# Fitting a two-helix minibinder to a LysR substrate-binding domain

The target is a LysR substrate-binding domain-containing protein from Adlercreutzia. Its site is made mostly of helices and loops, with a little strand, and mixes nonpolar side chains with polar and charged ones.

Target sequence: MLLVGGHEVVPGVIGSAAAAVLGIEGEAPASYNSLNDTNYLEQLVEGDADILLAYAELDKLDNLGLAYIPLIRSPFVAMVSMDSPLASMKSVTMDDLRSYRFVKFADGYSLSGWTNIERVCQEHGYTPRTRAVLGRTYMNYCAIPLGVEDVMILQASMPQLRYLSDFSRVTVLPVTDDDAAFRLYAIYKKDNYERVRPALDAYTRARKIILNHGKSGTLVDSE

The binder has 64 residues and meets the site with two helices.

Starting sequence: MSEELFDKLEEMLDDLDDKFDELDEFVEENGKNADKDKVFAMLEEIFNAEFDFDKLVIKIFAES

In silico complex, binder last:
Amino acid sequence: MLLVGGHEVVPGVIGSAAAAVLGIEGEAPASYNSLNDTNYLEQLVEGDADILLAYAELDKLDNLGLAYIPLIRSPFVAMVSMDSPLASMKSVTMDDLRSYRFVKFADGYSLSGWTNIERVCQEHGYTPRTRAVLGRTYMNYCAIPLGVEDVMILQASMPQLRYLSDFSRVTVLPVTDDDAAFRLYAIYKKDNYERVRPALDAYTRARKIILNHGKSGTLVDSE
Amino acid sequence: MSEELFDKLEEMLDDLDDKFDELDEFVEENGKNADKDKVFAMLEEIFNAEFDFDKLVIKIFAES
């Protein structure tokens, strides 16, 4: 049995591995982020996990002797108020968002997701101004009323997106920058490849089943 | 690892399809006047089912 670690929940095929197992037998996590260190790569280096499912900066992996396969690439979408100047646009760039206030979870539910968003903003030359909100559930978070200067970054792969604009006063816009995406990887130590290879093959099979299913709206694009 | 995990994967995909079908029917019957709180409660049920699906995928990784 392999030890699998990772980030918190992201809706879809592979939301988060944080809840599954971090080397703690027989325990279901109460909060996925309360079980994870914010430095997920140490889990692999120290042997606390054989595979890490994480949003990763690829240039850091090679320096640590880590390899990866891509699992999911989910582009950002920007959810804004219908009263926002952006609401009349067909799509936006990260630069269009620079003057907006980014709404984020106040709790740890989406810490790694937020870290990914913040990193993309910084690569585009700014640190986002934020509004932290406390939601009882993820859909309560998505239903939070947005002011005209607010933006919420969500995953394009969320099947719930098709209902948000119908039942809230919001518009959901694609973010067109290629680096504006949640990129989830299965990460492992290069020296451990033969041990983890059966798990990588099992994921490939699971992905084929999911893609061939074709209806649920949980499909993801790995590239 | 057994074929049971892959069979459960297919079953959970069917369950997710059923939940989306139920939501689509509710929205079609009630239109834009559908109770917003009910729609978001059904979306939350779907989110929780997707979360359970992700746990199964992780278990497939762990038991390979």
């Amino acid at each position: 049995m392999l030890l699998v670690g990772g980030h918190e929940v992201v809706p879809g095929v592979i939301g988060s591995a944080a809840a599954a197992v971090l080397g703690i037998e027989g325990e279901a996590p109460a909060s996925y982020n309360s079980l994870n260190d914010t430095n997920y790569l140490e889990q692999l280096v120290e042997g606390d996990a054989d595979i890490l499912l994480a949003y990763a900066e690829l240039d850091k992996l090679d320096n640590l002797g880590l390899a990866y396969i891509p699992l999911i690439r989910s582009p950002f979408v920007a959810m804004v108020s219908m009263d926002s100047p952006l609401a009349s646009m067909k799509s936006v760039t990260m630069d269009d968002l620079r003057s907006y206030r980014f709404v984020k979870f106040a709790d740890g539910y989406s810490l790694s997701g937020w870290t990914n968003i913040e990193r993309v903003c910084q690569e585009h030359g700014y640190t986002p101004r934020t509004r932290a909100v406390l939601g009882r559930t993820y859909m309560n978070y998505c239903a939070i009323p947005l002011g005209v200067e607010d933006v919420m970054i969500l995953q394009a792969s969320m099947p719930q997106l098709r209902y948000l604009s119908d039942f809230s006063r919001v518009t959901v816009l694609p973010v067109t920058d290629d680096d504006a995406a949640f990129r989830l990887y299965a990460i492992y130590k290069k020296d451990n490849y033969e041990r983890v290879r059966p798990a990588l093959d099992a994921y490939t099979r699971a992905r084929k089943i999911i893609l061939n299913h074709g209806k649920s709206g949980t499909l993801v694009d790995s590239e | 690892m057994s074929e049971e995990l892959f069979d459960k994967l297919e079953e959970m995909l069917d369950d997710l399809d059923d939940k989306f079908d139920e939501l689509d029917e509710f929205v079609e019957e009630n239109g834009k006047n559908a109770d917003k709180d009910k729609v978001f409660a059904m979306l939350e049920e779907i989110f929780n089912a997707e979360f359970d699906f992700d746990k199964l995928v992780i278990k497939i990784f762990a038991e390979s």

All structures and binding outcomes here are computed predictions, and none comes from an assay. Each mutant is made from the current lead, the best design so far, beginning with the starting sequence.

## Charges and rings along the helices

What does E3W do at the start of helix 1?

Prediction: Computed affinity decreases. Binder E3 forms a salt bridge with target R205, which a neutral tryptophan cannot keep. That loss may be the cause, though the mutant has no reliable pose.

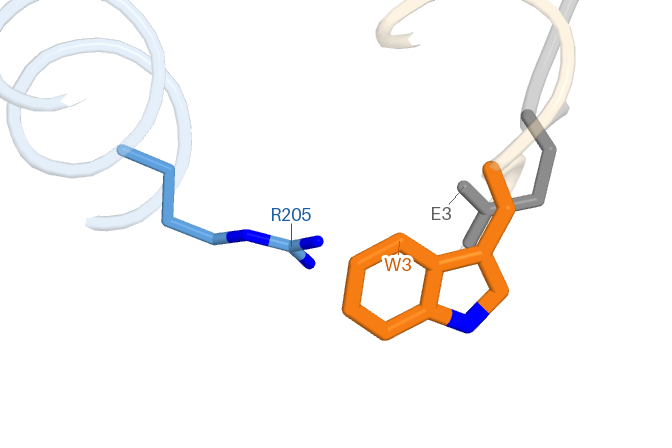
E3W beside target R205, with the old side chain gray, the new one orange and the target blue. These views use one predicted model apiece and draw its polar contacts as dashes; the text counts only contacts that most of the models share.

How does F20I fare further along helix 1?

Prediction: The calculation disfavors it. Binder F20 rests against target P159 and Y163. The mutant's placement is uncertain, but a smaller, branched isoleucine probably covers them less well than a flat ring.

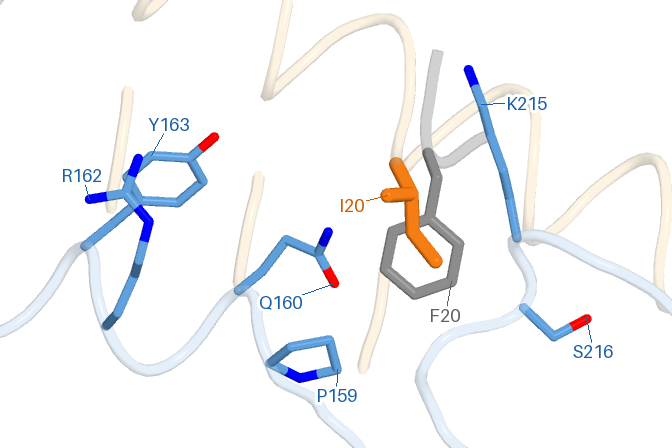
F20I with target P159, R162, Y163 and K215.

What if F6Y and F61Y add a hydroxyl to each helix?

Prediction: Modelled affinity falls. Binder F6 lies against target A202, R205, A206 and I209, while binder F61 meets target I51, L53, A199 and Y203. Burying a hydroxyl in either largely nonpolar patch could be costly, but no dependable structure shows this.

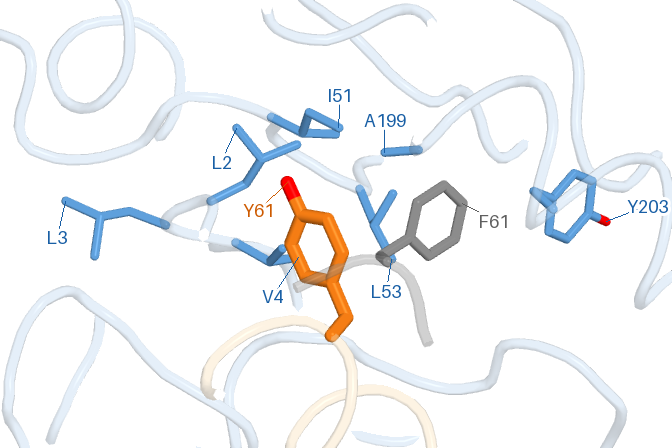
F61Y laid onto the earlier design's pose, near target I51, L53, A199 and Y203.

What comes of pairing E3K in helix 1 with F51Y in helix 2?

Prediction: The computed effect is negative, and the binding geometry is unresolved. Lysine puts a like charge where the binder paired with target R205, and tyrosine adds polarity to a ring that touched target A19. Either could contribute.

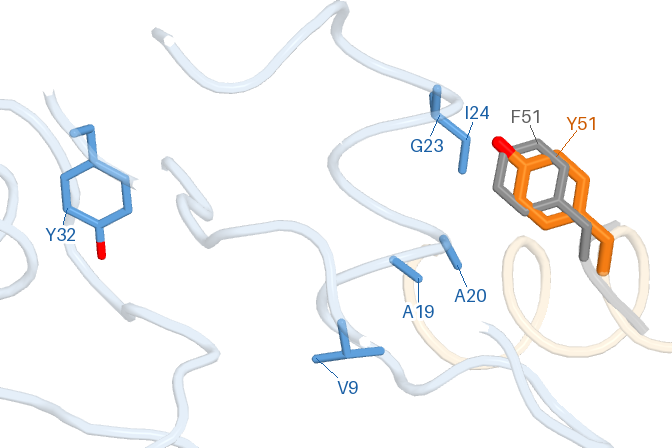
F51Y with target A19, A20 and I24.

## The middle of the binding face

How do V39I and F53Y affect helix 2?

Prediction: Expected affinity decreases sharply. Binder V39 touches target F167, and binder F53 touches target V13 and I210. Extra bulk or a buried hydroxyl may fit poorly, though the mutant cannot be placed with confidence.

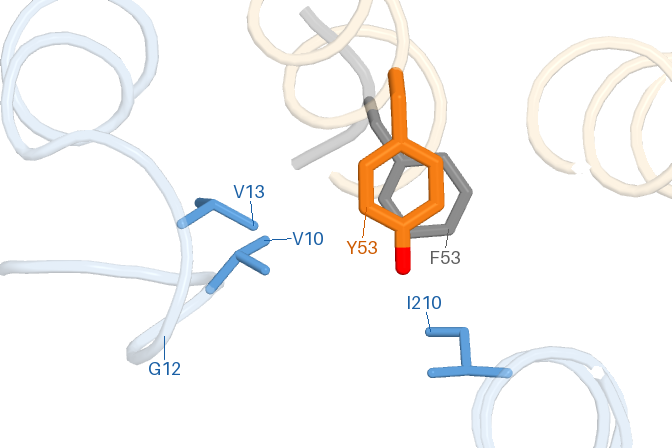
F53Y near target V13 and I210.

What happens when L13V and E50D shorten a side chain on each helix?

Prediction: The calculation strongly disfavors the pair and settles on no clear pose. Binder L13 sits against target I210 and H213, while binder E50 touches target P159 and hydrogen-bonds to Q160. The replacements keep the chemistry but may lack the reach.

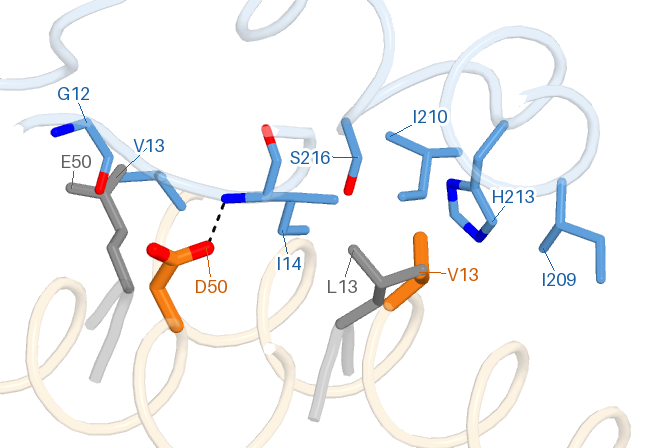
E50D and L13V with target I14, I209, I210 and H213.

What does F53I do in helix 2?

Prediction: Computed affinity increases, and this mutant becomes the current lead. The old ring touched target V13 and I210, whereas isoleucine has no lasting target contact. Elsewhere, binder L9 gains target I210 and binder L13 gains target I209. Removing the ring may let helix 1 settle closer.

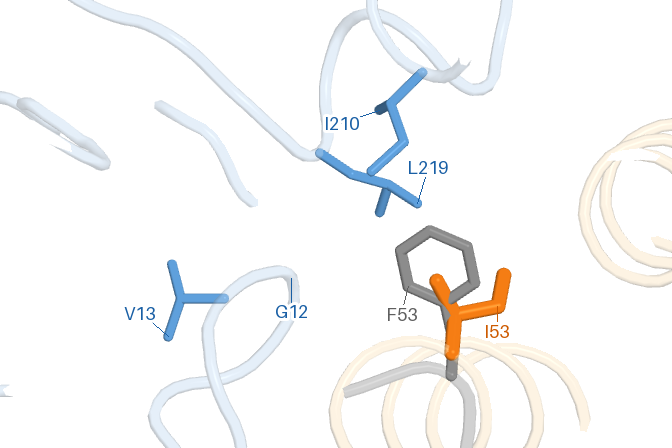
F53I with target G12, V13 and I210.

## The nonpolar patches and their borders

What follows from placing charges on both helices with F6E and F61K?

Prediction: The modelled effect is strongly negative. In the current lead, binder F6 covers the target helix around A206, and binder F61 reaches target I51, L53, L71, A186, A199 and Y203. No trustworthy pose emerges, but stripping water from charges to bury them here is probably expensive.

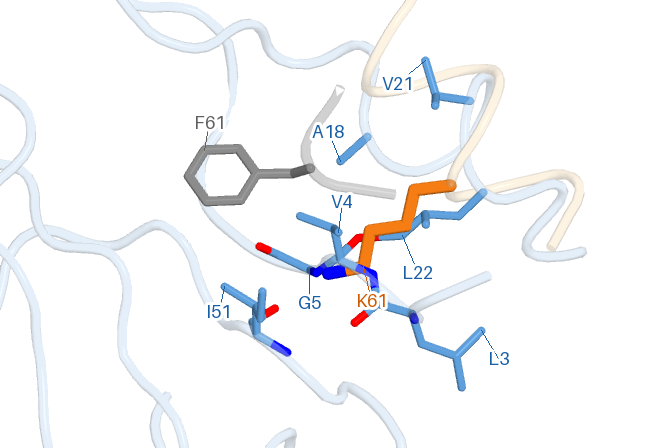
F61K overlaid on the earlier design's pose, with target V4, L22 and I51.

How do F40Y and V57L fare in helix 2?

Prediction: Expected affinity is about the same, so neither is kept. Binder Y40 retains target A143 and L164, trades F167 for M139 and hydrogen-bonds to S168. Binder L57 retains target I14 and trades Y203 for I210. These exchanges may balance out.

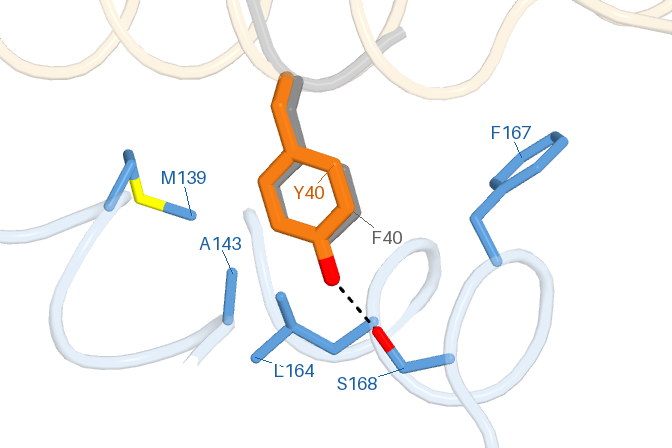
F40Y among target M139, A143, L164, F167 and S168.

What about D14G in helix 1 with F61M in helix 2?

Prediction: The calculation strongly favors this mutant, and both edits enter the current lead. Binder D14 hydrogen-bonded to target H213, which glycine only grazes. Binder M61 keeps target L53, A199 and Y203 but gives up I51, L71 and A186. Binder V57 gains target A206, while binder I60 and S64 lose target A202 and A199, respectively.

Flexible, nonpolar methionine may fit more easily than a rigid ring. Still, the contacts, mostly losses, do not explain the gain, and neither edit can be credited alone.

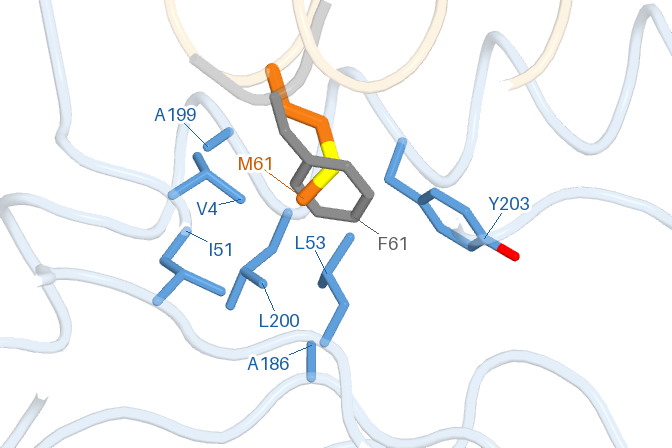
F61M with target I51, L53, A199 and Y203.

What results from L9W in helix 1 and F51E in helix 2?

Prediction: Modelled affinity drops steeply, leaving no well-defined complex. Binder L9 nestles against target A206, I209 and I210, and binder F51 now meets target V10, A18 and L22. Tryptophan may crowd the first patch, while glutamate brings charge to the oily second one.

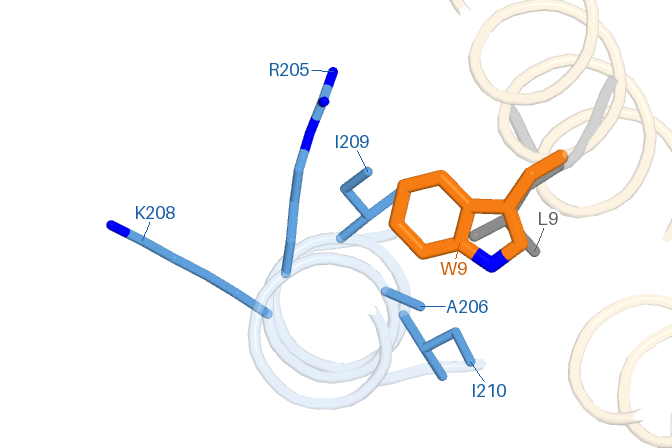
L9W placed on the earlier design's pose, beside target A206, I209 and I210.

## Polar contacts and the surface around target F167

How does the binder respond to E10T in helix 1 and E44N in helix 2?

Prediction: The computed effect is roughly neutral, and the current lead stays. Binder E10 leaned on target I209, while threonine only brushes I209 and H213. Binder N44 keeps the hydrogen bond to target T137 and the packing against T137 and M139, but loses the bond to M139's backbone. A new contact between binder D17 and target K215 may partly compensate.

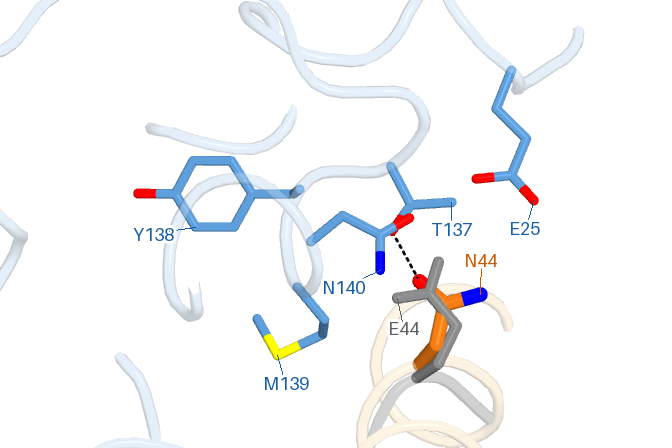
E44N beside target T137, Y138 and M139.

What do V27I in helix 1 and K36R in helix 2 do together?

Prediction: Expected affinity hardly moves, and the pair is not kept. Both positions still touch target F167. Isoleucine adds target Y163, and arginine hydrogen-bonds to target S168 and the backbones of A143 and F167. Those bonds may merely replace ones made with water.

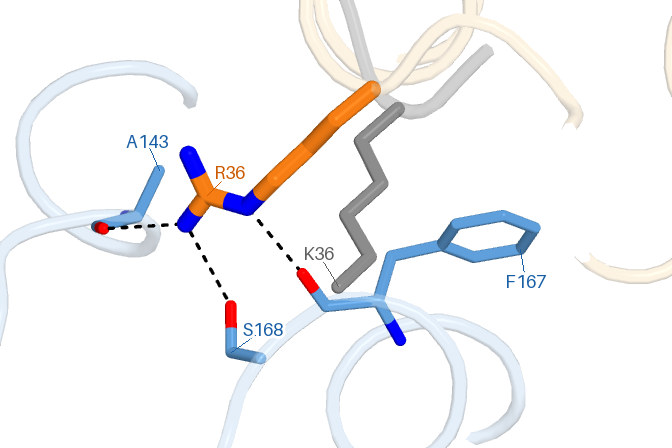
K36R with target A143, F167 and S168.

What if D21F and D24L turn two acids on helix 1 nonpolar?

Prediction: Computed affinity decreases greatly. Binder D21 forms a salt bridge with target K215, while binder D24 pairs with target R162 and hydrogen-bonds to Y163. The new arrangement is uncertain, but neither replacement can make those bonds, which likely matters.

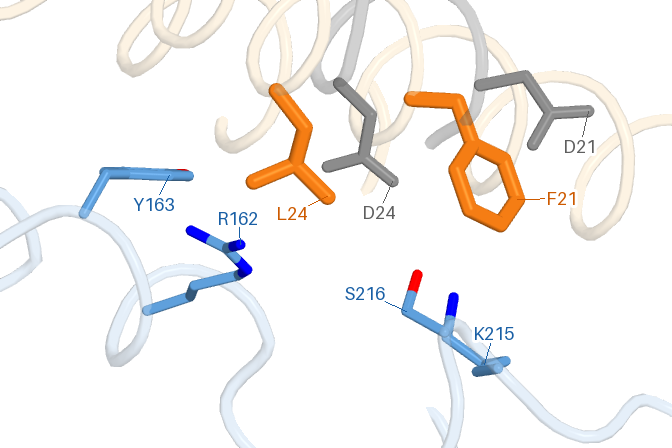
D21F and D24L with target R162, Y163 and K215.

What does V27I do alone?

Prediction: The calculation has no real preference, so valine stays. Isoleucine again reaches target Y163 as well as F167, while binder F47 loses target M139. The extra carbon seems to be tolerated without adding much.

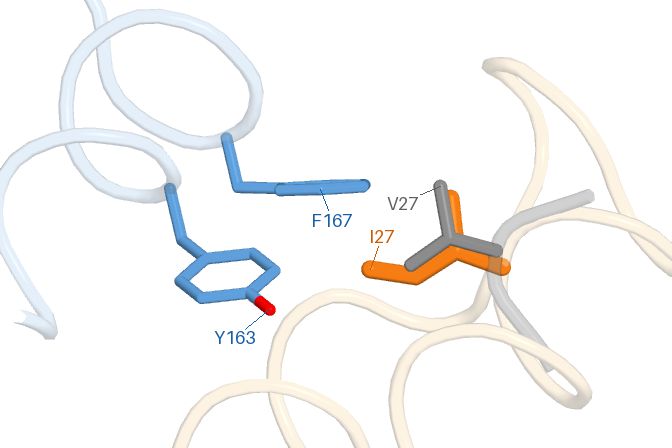
V27I beside target Y163 and F167.

## Helix 1 and the binder's tail

How do L13V and L23Y fare together in helix 1?

Prediction: The modelled effect is negative. Binder V13 keeps target I210 and H213 but loses I209. Binder Y23 keeps target Y163 and adds a hydrogen bond to D166. Nearby, binder K36 bonds to the backbone of target D166, and binder F40 trades target A143 for N140. Target F167 loses binder V27 and A34 but gains L43. Either shorter reach or this rearrangement could be responsible.

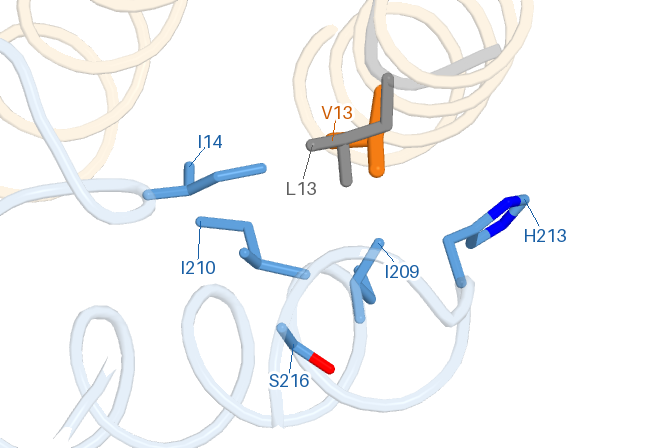
L13V with target I209, I210 and H213.

And what of L23Y with S64Q, in the binder's terminal loop?

Prediction: Expected affinity decreases. Tyrosine again adds a bond to target D166, and glutamine extends from target P198 to A199 and A202. Among other shifts, binder F40 loses target A143 and L164 for N140, and target Q160 swaps binder L43 for F47. Both L23Y mutants alter binder F40's packing, which makes that edit a suspect, though it is never tested alone.

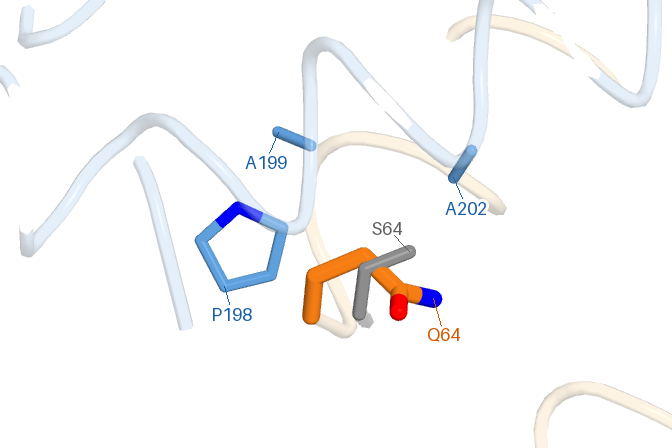
S64Q near target P198, A199 and A202.

## What this target wants from a binder

The best design overall carries F53I, D14G and F61M, and the calculation favors it strongly over the start.

Final sequence: MSEELFDKLEEMLGDLDDKFDELDEFVEENGKNADKDKVFAMLEEIFNAEFDIDKLVIKIMAES

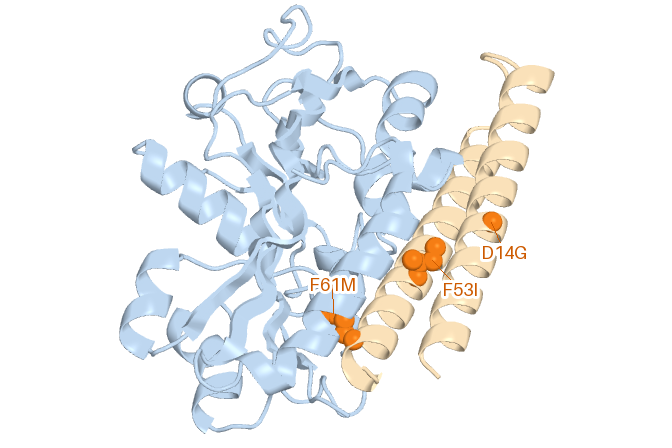
The final complex, with the target pale blue, the binder pale orange and side chains that differ from the start as orange spheres.

The predictions favor a broad nonpolar face. Binder F6, L9 and L13 cover the target helix around I209, and an aromatic binder F20 meets target P159 and Y163. On helix 2, F40 sits by target L164 and F167, and binder F51 by target A18 and L22. At binder position 53, isoleucine is preferred to phenylalanine, while M61 and G14 are favored as a pair.

They also favor acids opposite the target's bases: binder E3, D21 and D24 face target R205, K215 and R162, respectively. Binder E44 and E50 supply hydrogen bonds to target T137 and Q160.

The changes to avoid, mostly inferred from paired edits, are removing those salt bridges, adding charges or hydroxyls at binder positions 6, 51 and 61, enlarging 9, 23 or 53, and shortening 13, 20 or 50. Extra contacts alone do not reliably raise predicted affinity.